Student: The target is an Rrf2 family transcriptional regulator from Holophagaceae: MPIFSLSVFYAFRTLGHLRGPGEGWVRVEILSERTAAPGPFLAKVLQALQKAGVVDSLRGRNGGFRLRVAPTGLPLAAIVDALDGTGWRHACLLGVGTCTGRAGCPAEACCRDLRDKLVAELERLTVADLGPILAAAPLQEAAVQMGA

The starting nanobody, numbered sequentially, is: DVQLVESGGGLVQAGGSLRLSCAASGFTSDIVVDYWGRQAPGKGREWVSGIDVSSGSTAYASSVKGRFTISRDNAKNTLYLQMNNLKPEDTALYYCVKASEYDDDSGYYYKSTRYWGQGTQVTVSS

Backbone model:
Amino acid sequence: MPIFSLSVFYAFRTLGHLRGPGEGWVRVEILSERTAAPGPFLAKVLQALQKAGVVDSLRGRNGGFRLRVAPTGLPLAAIVDALDGTGWRHACLLGVGTCTGRAGCPAEACCRDLRDKLVAELERLTVADLGPILAAAPLQEAAVQMGA
Amino acid sequence: DVQLVESGGGLVQAGGSLRLSCAASGFTSDIVVDYWGRQAPGKGREWVSGIDVSSGSTAYASSVKGRFTISRDNAKNTLYLQMNNLKPEDTALYYCVKASEYDDDSGYYYKSTRYWGQGTQVTVSS
Repeated sequence: MPIFSLSVFYAFRTLGHLRGPGEGWVRVEILSERTAAPGPFLAKVLQALQKAGVVDSLRGRNGGFRLRVAPTGLPLAAIVDALDGTGWRHACLLGVGTCTGRAGCPAEACCRDLRDKLVAELERLTVADLGPILAAAPLQEAAVQMGA
Repeated sequence: DVQLVESGGGLVQAGGSLRLSCAASGFTSDIVVDYWGRQAPGKGREWVSGIDVSSGSTAYASSVKGRFTISRDNAKNTLYLQMNNLKPEDTALYYCVKASEYDDDSGYYYKSTRYWGQGTQVTVSS
């Protein structure tokens, strides 16, 4: 399992293929093919993002999904907050609980530093950065499609 | 020089309202999106709400949806955040961000520049 939930993992892979308002819609079938995500799971992720006001949807053969604002206006941390709530910002990186900053945890200083840096990077990166990231990893899409 | 100045923060009791403003000057780039973020003491920066400049389309974090309203006054180049039904957990430094974009050598992907305000403090007492 990556550091983030499965929903966030697929959102990051999917949102790089979406455009802002005033541009074309992208159908879920196209997104499923490009991400190698199961269509029903991807639809659930996109519906959660729509409920959170991150994406719009349009029904019909010319419809699909698009971002509600330009990609550069959506920090990646906002996507994680939308899908998983804000608890990830304080979660133990080892997965055993919530990091309260209490003395006595032997990993506290290291985990706090790593988590704080991760949060800062997700605040700096935006949906506009997902395209270059996806372009740098095209082999992962090809490998995931073997079960189609 | 690009400058963003927030105002309208202050101390308010829970259930109250505040309206934040973000005045902008000195911009030479096409801004495509504005947003508000906030930072509570000892915590990271949380995105609150964004508004697309050309379409007027808005987006909200789930924690504020239904309570906060983002808007723009294009003539004054001013961004607003109307905050209603404030809760103690809304206590934070609120800052505005304006983002531009332009084509670069990567073609398909836009490289964005973001301009940050210094922030205005909002404190909600219980």

Tutor: Every structure and binding outcome here is a prediction from modelling, not a measurement.

Student: Does the variant with glycine 50 to serine and tyrosine 108 to glycine lose or gain affinity?

Tutor: It gains a great deal of predicted affinity and becomes the parent sequence. Gly50 only grazes the target's Val69, whereas Ser50 packs against it and hydrogen-bonds to the target's Gly73 backbone. Position 108 gives up a faint contact. The new bond plausibly helps, though the swaps aren't separated.

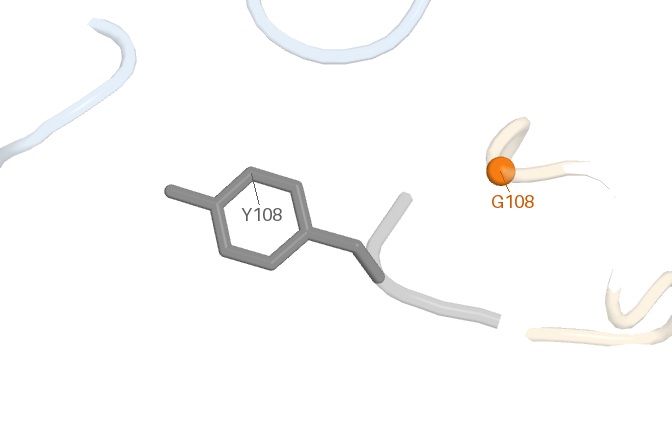
Tyrosine 108 to glycine, with the old binder overlaid on the new pose and no target residue near enough to draw; close-ups show old side chains gray, new ones orange and target residues blue. The close-ups each come from a single predicted structure, whose polar contacts are dashed; the text goes by what most predictions agree on, which may be fewer bonds.

Student: True or false: serine 50 to isoleucine with isoleucine 51 to leucine would boost affinity.

Tutor: False; predicted affinity drops sharply, and no reliable binding pose emerges. Isoleucine lacks the hydroxyl that Ser50 offers the target's Gly73, which may contribute.

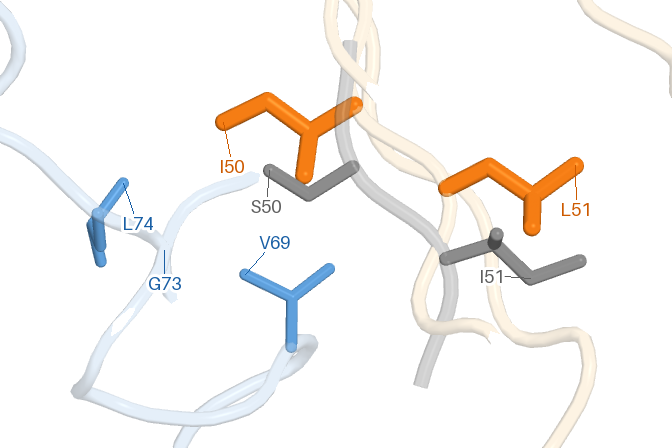
Serine 50 to isoleucine and isoleucine 51 to leucine, with target Val69, Gly73 and Leu74.

Student: Should I expect serine 50 to glycine and arginine 114 to isoleucine to leave binding intact?

Tutor: Expect a large change for the worse. The binder's placement becomes uncertain, perhaps because both discarded side chains hydrogen-bond to the target's backbone, at Gly73 and Arg124 respectively.

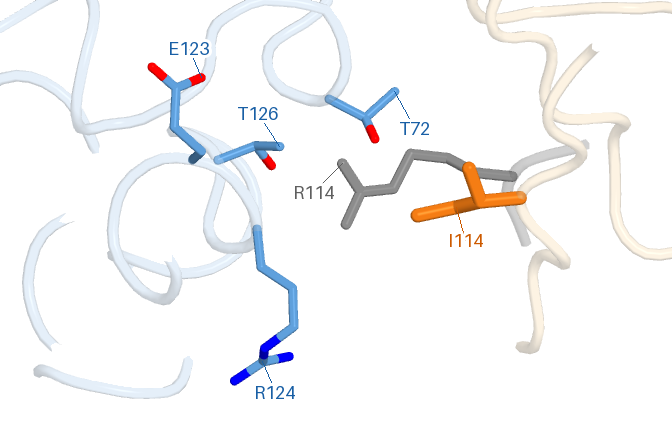
Arginine 114 to isoleucine, overlaid on the earlier pose near target Thr72 and Arg124.

Student: Do serine 55 to asparagine and threonine 58 to glycine undermine the parent sequence?

Tutor: No, they improve its predicted binding, and both carry forward. Asn55 keeps the contact with target Pro21, and Gly58 keeps the backbone hydrogen bond to target Arg68. Packing shifts elsewhere: binder Ser57 and Glu101 gain contacts with target Arg68 and Pro71 while others disappear, leaving no clear cause.

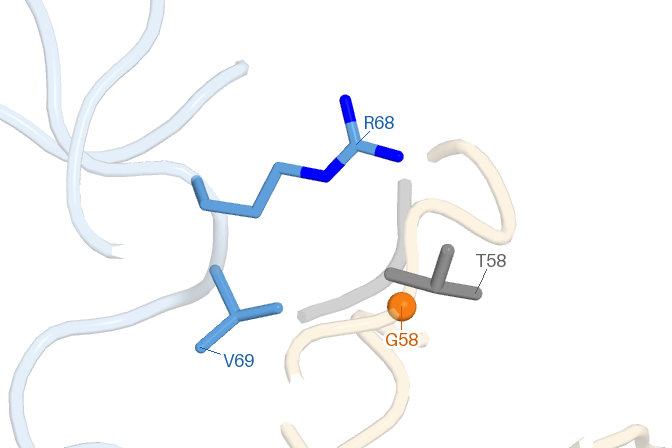
Threonine 58 to glycine, with target Arg68 and Val69.

Student: Tell me whether glutamate 101 to tryptophan with arginine 114 to glutamine gains or loses affinity.

Tutor: It loses heavily in the prediction, with no dependable pose. In the parent sequence, Glu101 rests against target Pro71 and Thr72, where tryptophan may be too bulky. Glutamine may also fall short of the target backbone that Arg114 reaches.

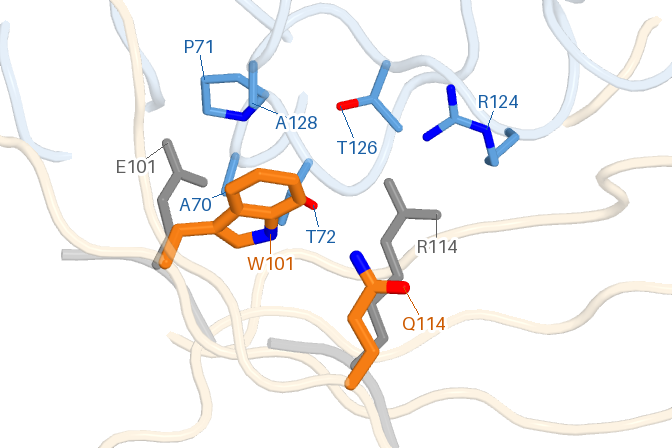
Glutamate 101 to tryptophan and arginine 114 to glutamine, overlaid on the earlier pose near target Pro71, Thr72 and Arg124.

Student: Pick the word for glycine 58 to aspartate with serine 112 to tyrosine: stronger or weaker?

Tutor: Neither; modelled binding is about equal, so the parent sequence stays. Asp58 adds a salt bridge to target Arg68. Where Ser112 only brushes target Thr72, Tyr112 packs against Thr72, Ala128 and Asp129, hydrogen-bonding to the last. Binder Glu101 loses target Pro71, but the contacts don't really explain the tie.

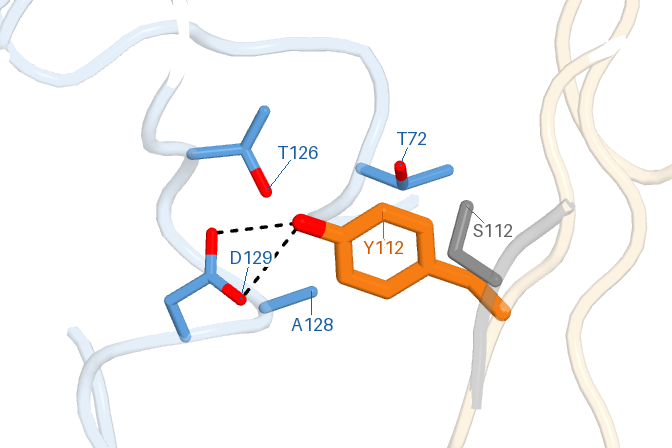
Serine 112 to tyrosine, with target Thr72, Ala128 and Asp129.

Student: Could you tell me whether aspartate 52 to serine with glycine 58 to threonine loses or gains affinity?

Tutor: It loses much of its predicted affinity and cannot be placed reliably. Asp52 lies against target Pro21 and Val69 and hydrogen-bonds to the Ala70 backbone. Earlier designs accommodate Thr58, so losing Asp52 seems the likelier problem.

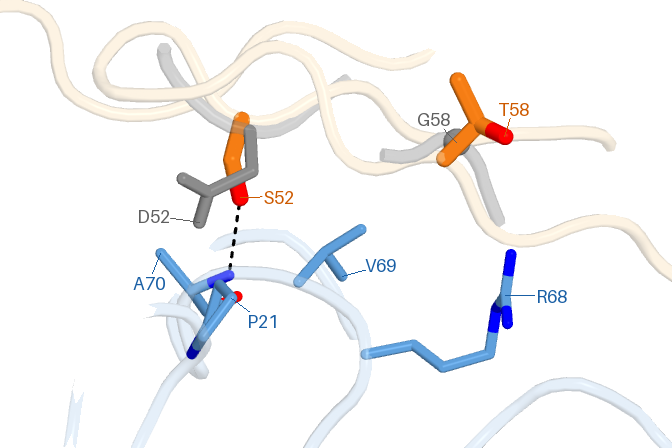
Aspartate 52 to serine and glycine 58 to threonine, with target Pro21, Arg68, Val69 and Ala70.

Student: True or false: isoleucine 51 to tryptophan with glycine 58 to isoleucine would raise affinity.

Tutor: False; computed affinity falls steeply, leaving no trustworthy pose. Ile51 hardly meets target Val69, and Gly58 bonds to target Arg68 through its backbone, so the old contacts offer little explanation.

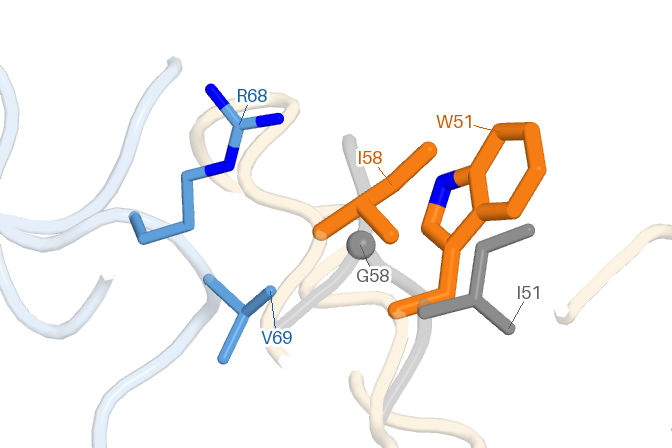
Isoleucine 51 to tryptophan and glycine 58 to isoleucine, overlaid on the earlier pose near target Arg68 and Val69.

Student: Would valine 32 to tyrosine and serine 57 to aspartate leave binding intact, or change it?

Tutor: They change predicted binding greatly for the worse, and the pose is uncertain. Val32 sits against target Ala70, where a large ring may not fit. Ser57 lies against target Arg68, yet offering that arginine an opposite charge doesn't rescue this variant.

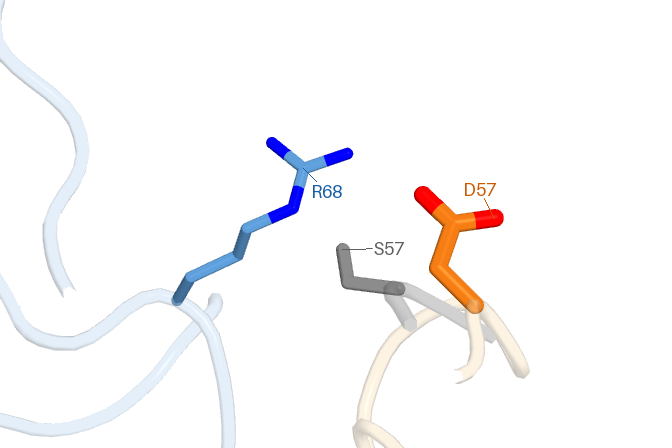
Serine 57 to aspartate, with target Arg68.

Student: Do glycine 58 to arginine and tyrosine 109 to glycine undermine what the parent sequence does well?

Tutor: Yes, severely, according to the prediction. Arg58 retains the backbone bond to target Arg68, but Gly109 loses the tyrosine's packing against target Pro132 and Ala135. Aromatic rings suit such nonpolar surfaces, so uncovering this one is a plausible cost.

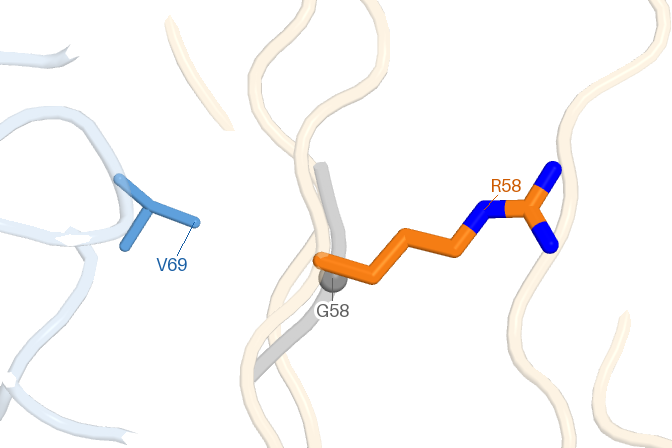
Glycine 58 to arginine, with target Val69.

Student: Tell me whether tyrosine 110 to asparagine with arginine 114 to tryptophan gains or loses affinity.

Tutor: It is predicted to lose a lot, with no convincing pose. Tyr110 only skims target Glu23, so I'd sooner suspect the loss of Arg114, whose flexible side chain bonds to the target's Arg124 backbone.

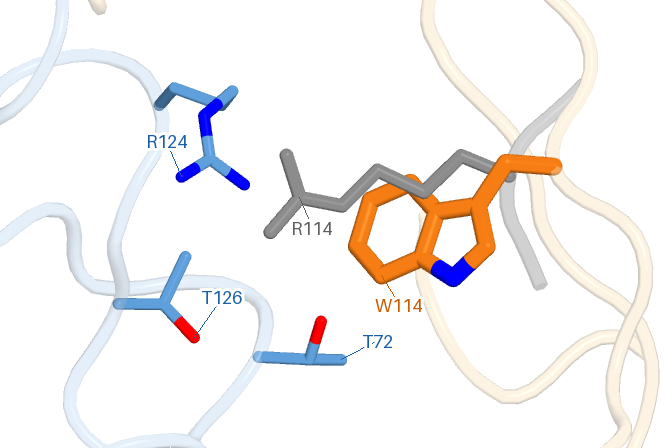
Arginine 114 to tryptophan, overlaid on the earlier pose near target Thr72, Arg124 and Thr126.

Student: Stronger or weaker: serine 50 to tyrosine with glycine 58 to serine?

Tutor: Far weaker, as modelled, and the binder has no settled placement. Ser50 fits closely against target Val69 and Gly73. Tyrosine also has a hydroxyl, but its ring probably needs too much room.

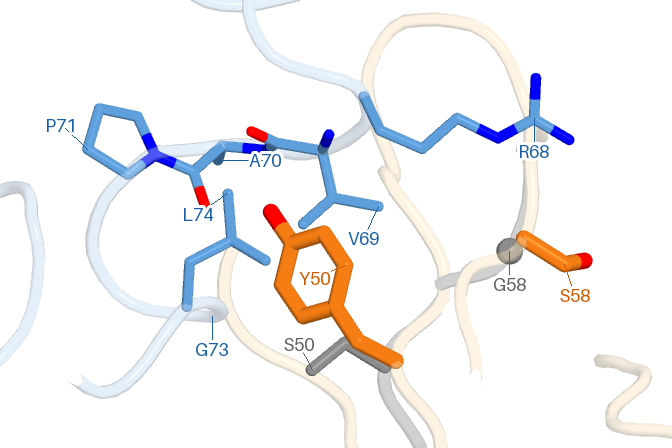
Serine 50 to tyrosine and glycine 58 to serine, overlaid on the earlier pose near target Arg68, Val69 and Gly73.

Student: Does valine 32 to aspartate with asparagine 55 to lysine lose or gain affinity relative to the parent sequence?

Tutor: It suffers a large predicted loss. Lys55 keeps target Pro21 and adds Gly22, but Asp32 nearly loses valine's contact with target Ala70, whose methyl group likely prefers a nonpolar partner. Despite new hydrogen bonds elsewhere, binder Arg114 also nears the like-charged target Arg124.

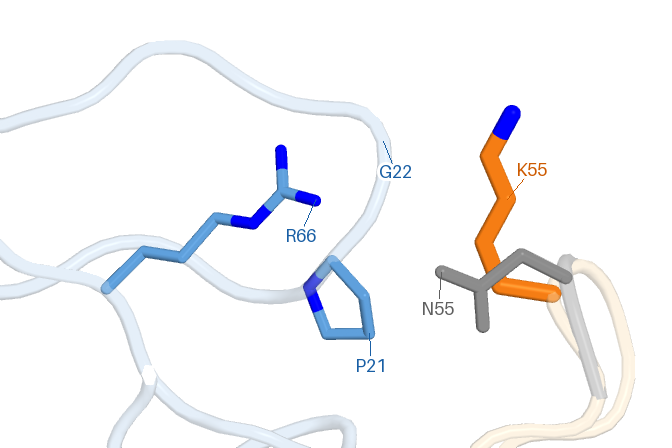
Asparagine 55 to lysine, with target Pro21, Gly22 and Arg66.

Student: True or false: tyrosine 35 to methionine with isoleucine 51 to arginine would boost affinity.

Tutor: True, predicted affinity goes up, and this becomes the parent sequence. Flexible Met35 packs against target Gly73, which Tyr35 only grazes, while Arg51, like isoleucine, scarcely reaches target Val69. Binder Glu101 and Arg114 now hydrogen-bond to target Thr72, with Arg114 releasing target Arg124. A closer fit along this stretch may explain the gain, though neither swap can claim it alone.

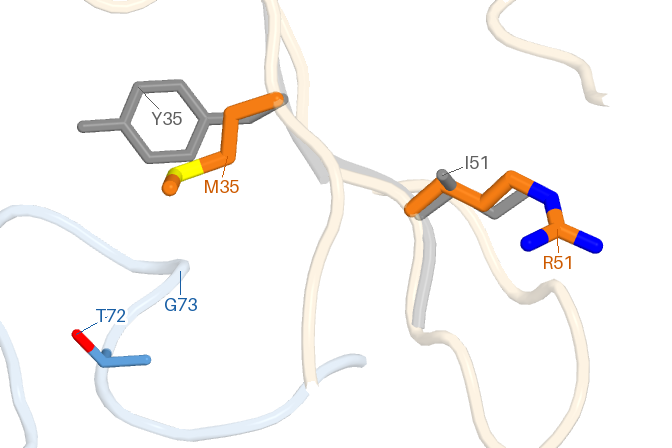
Tyrosine 35 to methionine and isoleucine 51 to arginine, with target Thr72 and Gly73.

Student: Should I expect aspartate 52 to asparagine and serine 54 to phenylalanine to change binding?

Tutor: Expect it to worsen greatly, with no reliable pose. Asparagine resembles Asp52 in shape but lacks its charge, possibly weakening the bond to the target's Ala70 backbone. Phenylalanine might also crowd target Pro21 and Gly22, which Ser54 merely brushes.

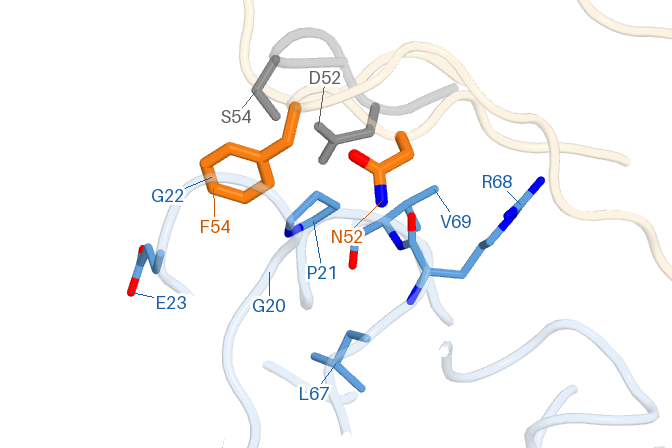
Aspartate 52 to asparagine and serine 54 to phenylalanine, overlaid on the earlier pose near target Pro21, Gly22 and Val69.

Student: Do serine 50 to glycine and alanine 99 to valine undermine the parent sequence?

Tutor: Yes, predicted binding is much weaker and the pose is in doubt. Glycine removes the hydroxyl that bonds to target Gly73, and valine adds bulk where Ala99 lightly touches target Thr72. Either could matter.

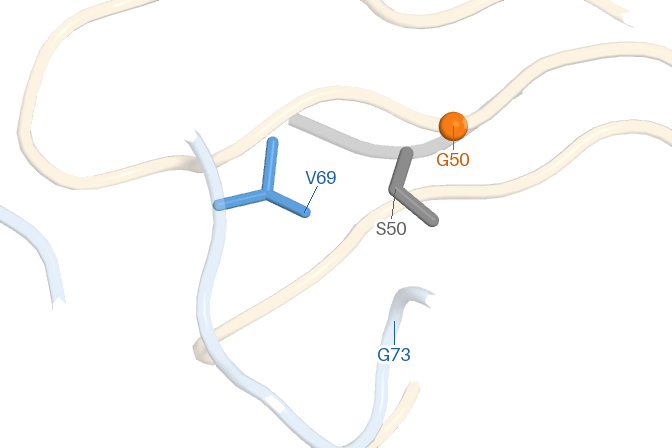
Serine 50 to glycine, with target Val69 and Gly73.

Student: Which design is best overall?

Tutor: The one combining glycine 50 to serine, tyrosine 108 to glycine, serine 55 to asparagine, threonine 58 to glycine, tyrosine 35 to methionine and isoleucine 51 to arginine. Its interface is confidently modelled, and its predicted binding far exceeds the starting design's: DVQLVESGGGLVQAGGSLRLSCAASGFTSDIVVDMWGRQAPGKGREWVSSRDVSNGSGAYASSVKGRFTISRDNAKNTLYLQMNNLKPEDTALYYCVKASEYDDDSGGYYKSTRYWGQGTQVTVSS

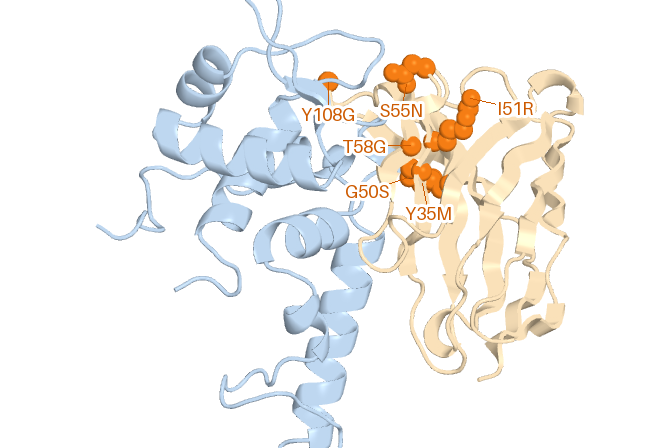
The final complex, target pale blue and binder pale orange, with side chains that differ from the start as orange spheres.

Student: So what does this target want from a binder?

Tutor: The predictions favor close packing and hydrogen bonds along the target's stretch from Arg68 to Gly73. On the binder, that means small, polar Ser50 for Gly73, the Asp52 carboxylate for Ala70, the backbone of position 58 for Arg68, and polar Glu101, Ser112 and Arg114 around Thr72. They also favor nonpolar cover: binder Val32 on Ala70, Met35 on Gly73, Trp47 on Pro75 and Ala78, and Tyr109 on Pro132 and Ala135.

They disfavor bulk or glycine at binder position 50, a charge or large ring at 32, and giving up Asp52, Tyr109 or Arg114. Because the swaps come in pairs, each preference for a single position remains an inference.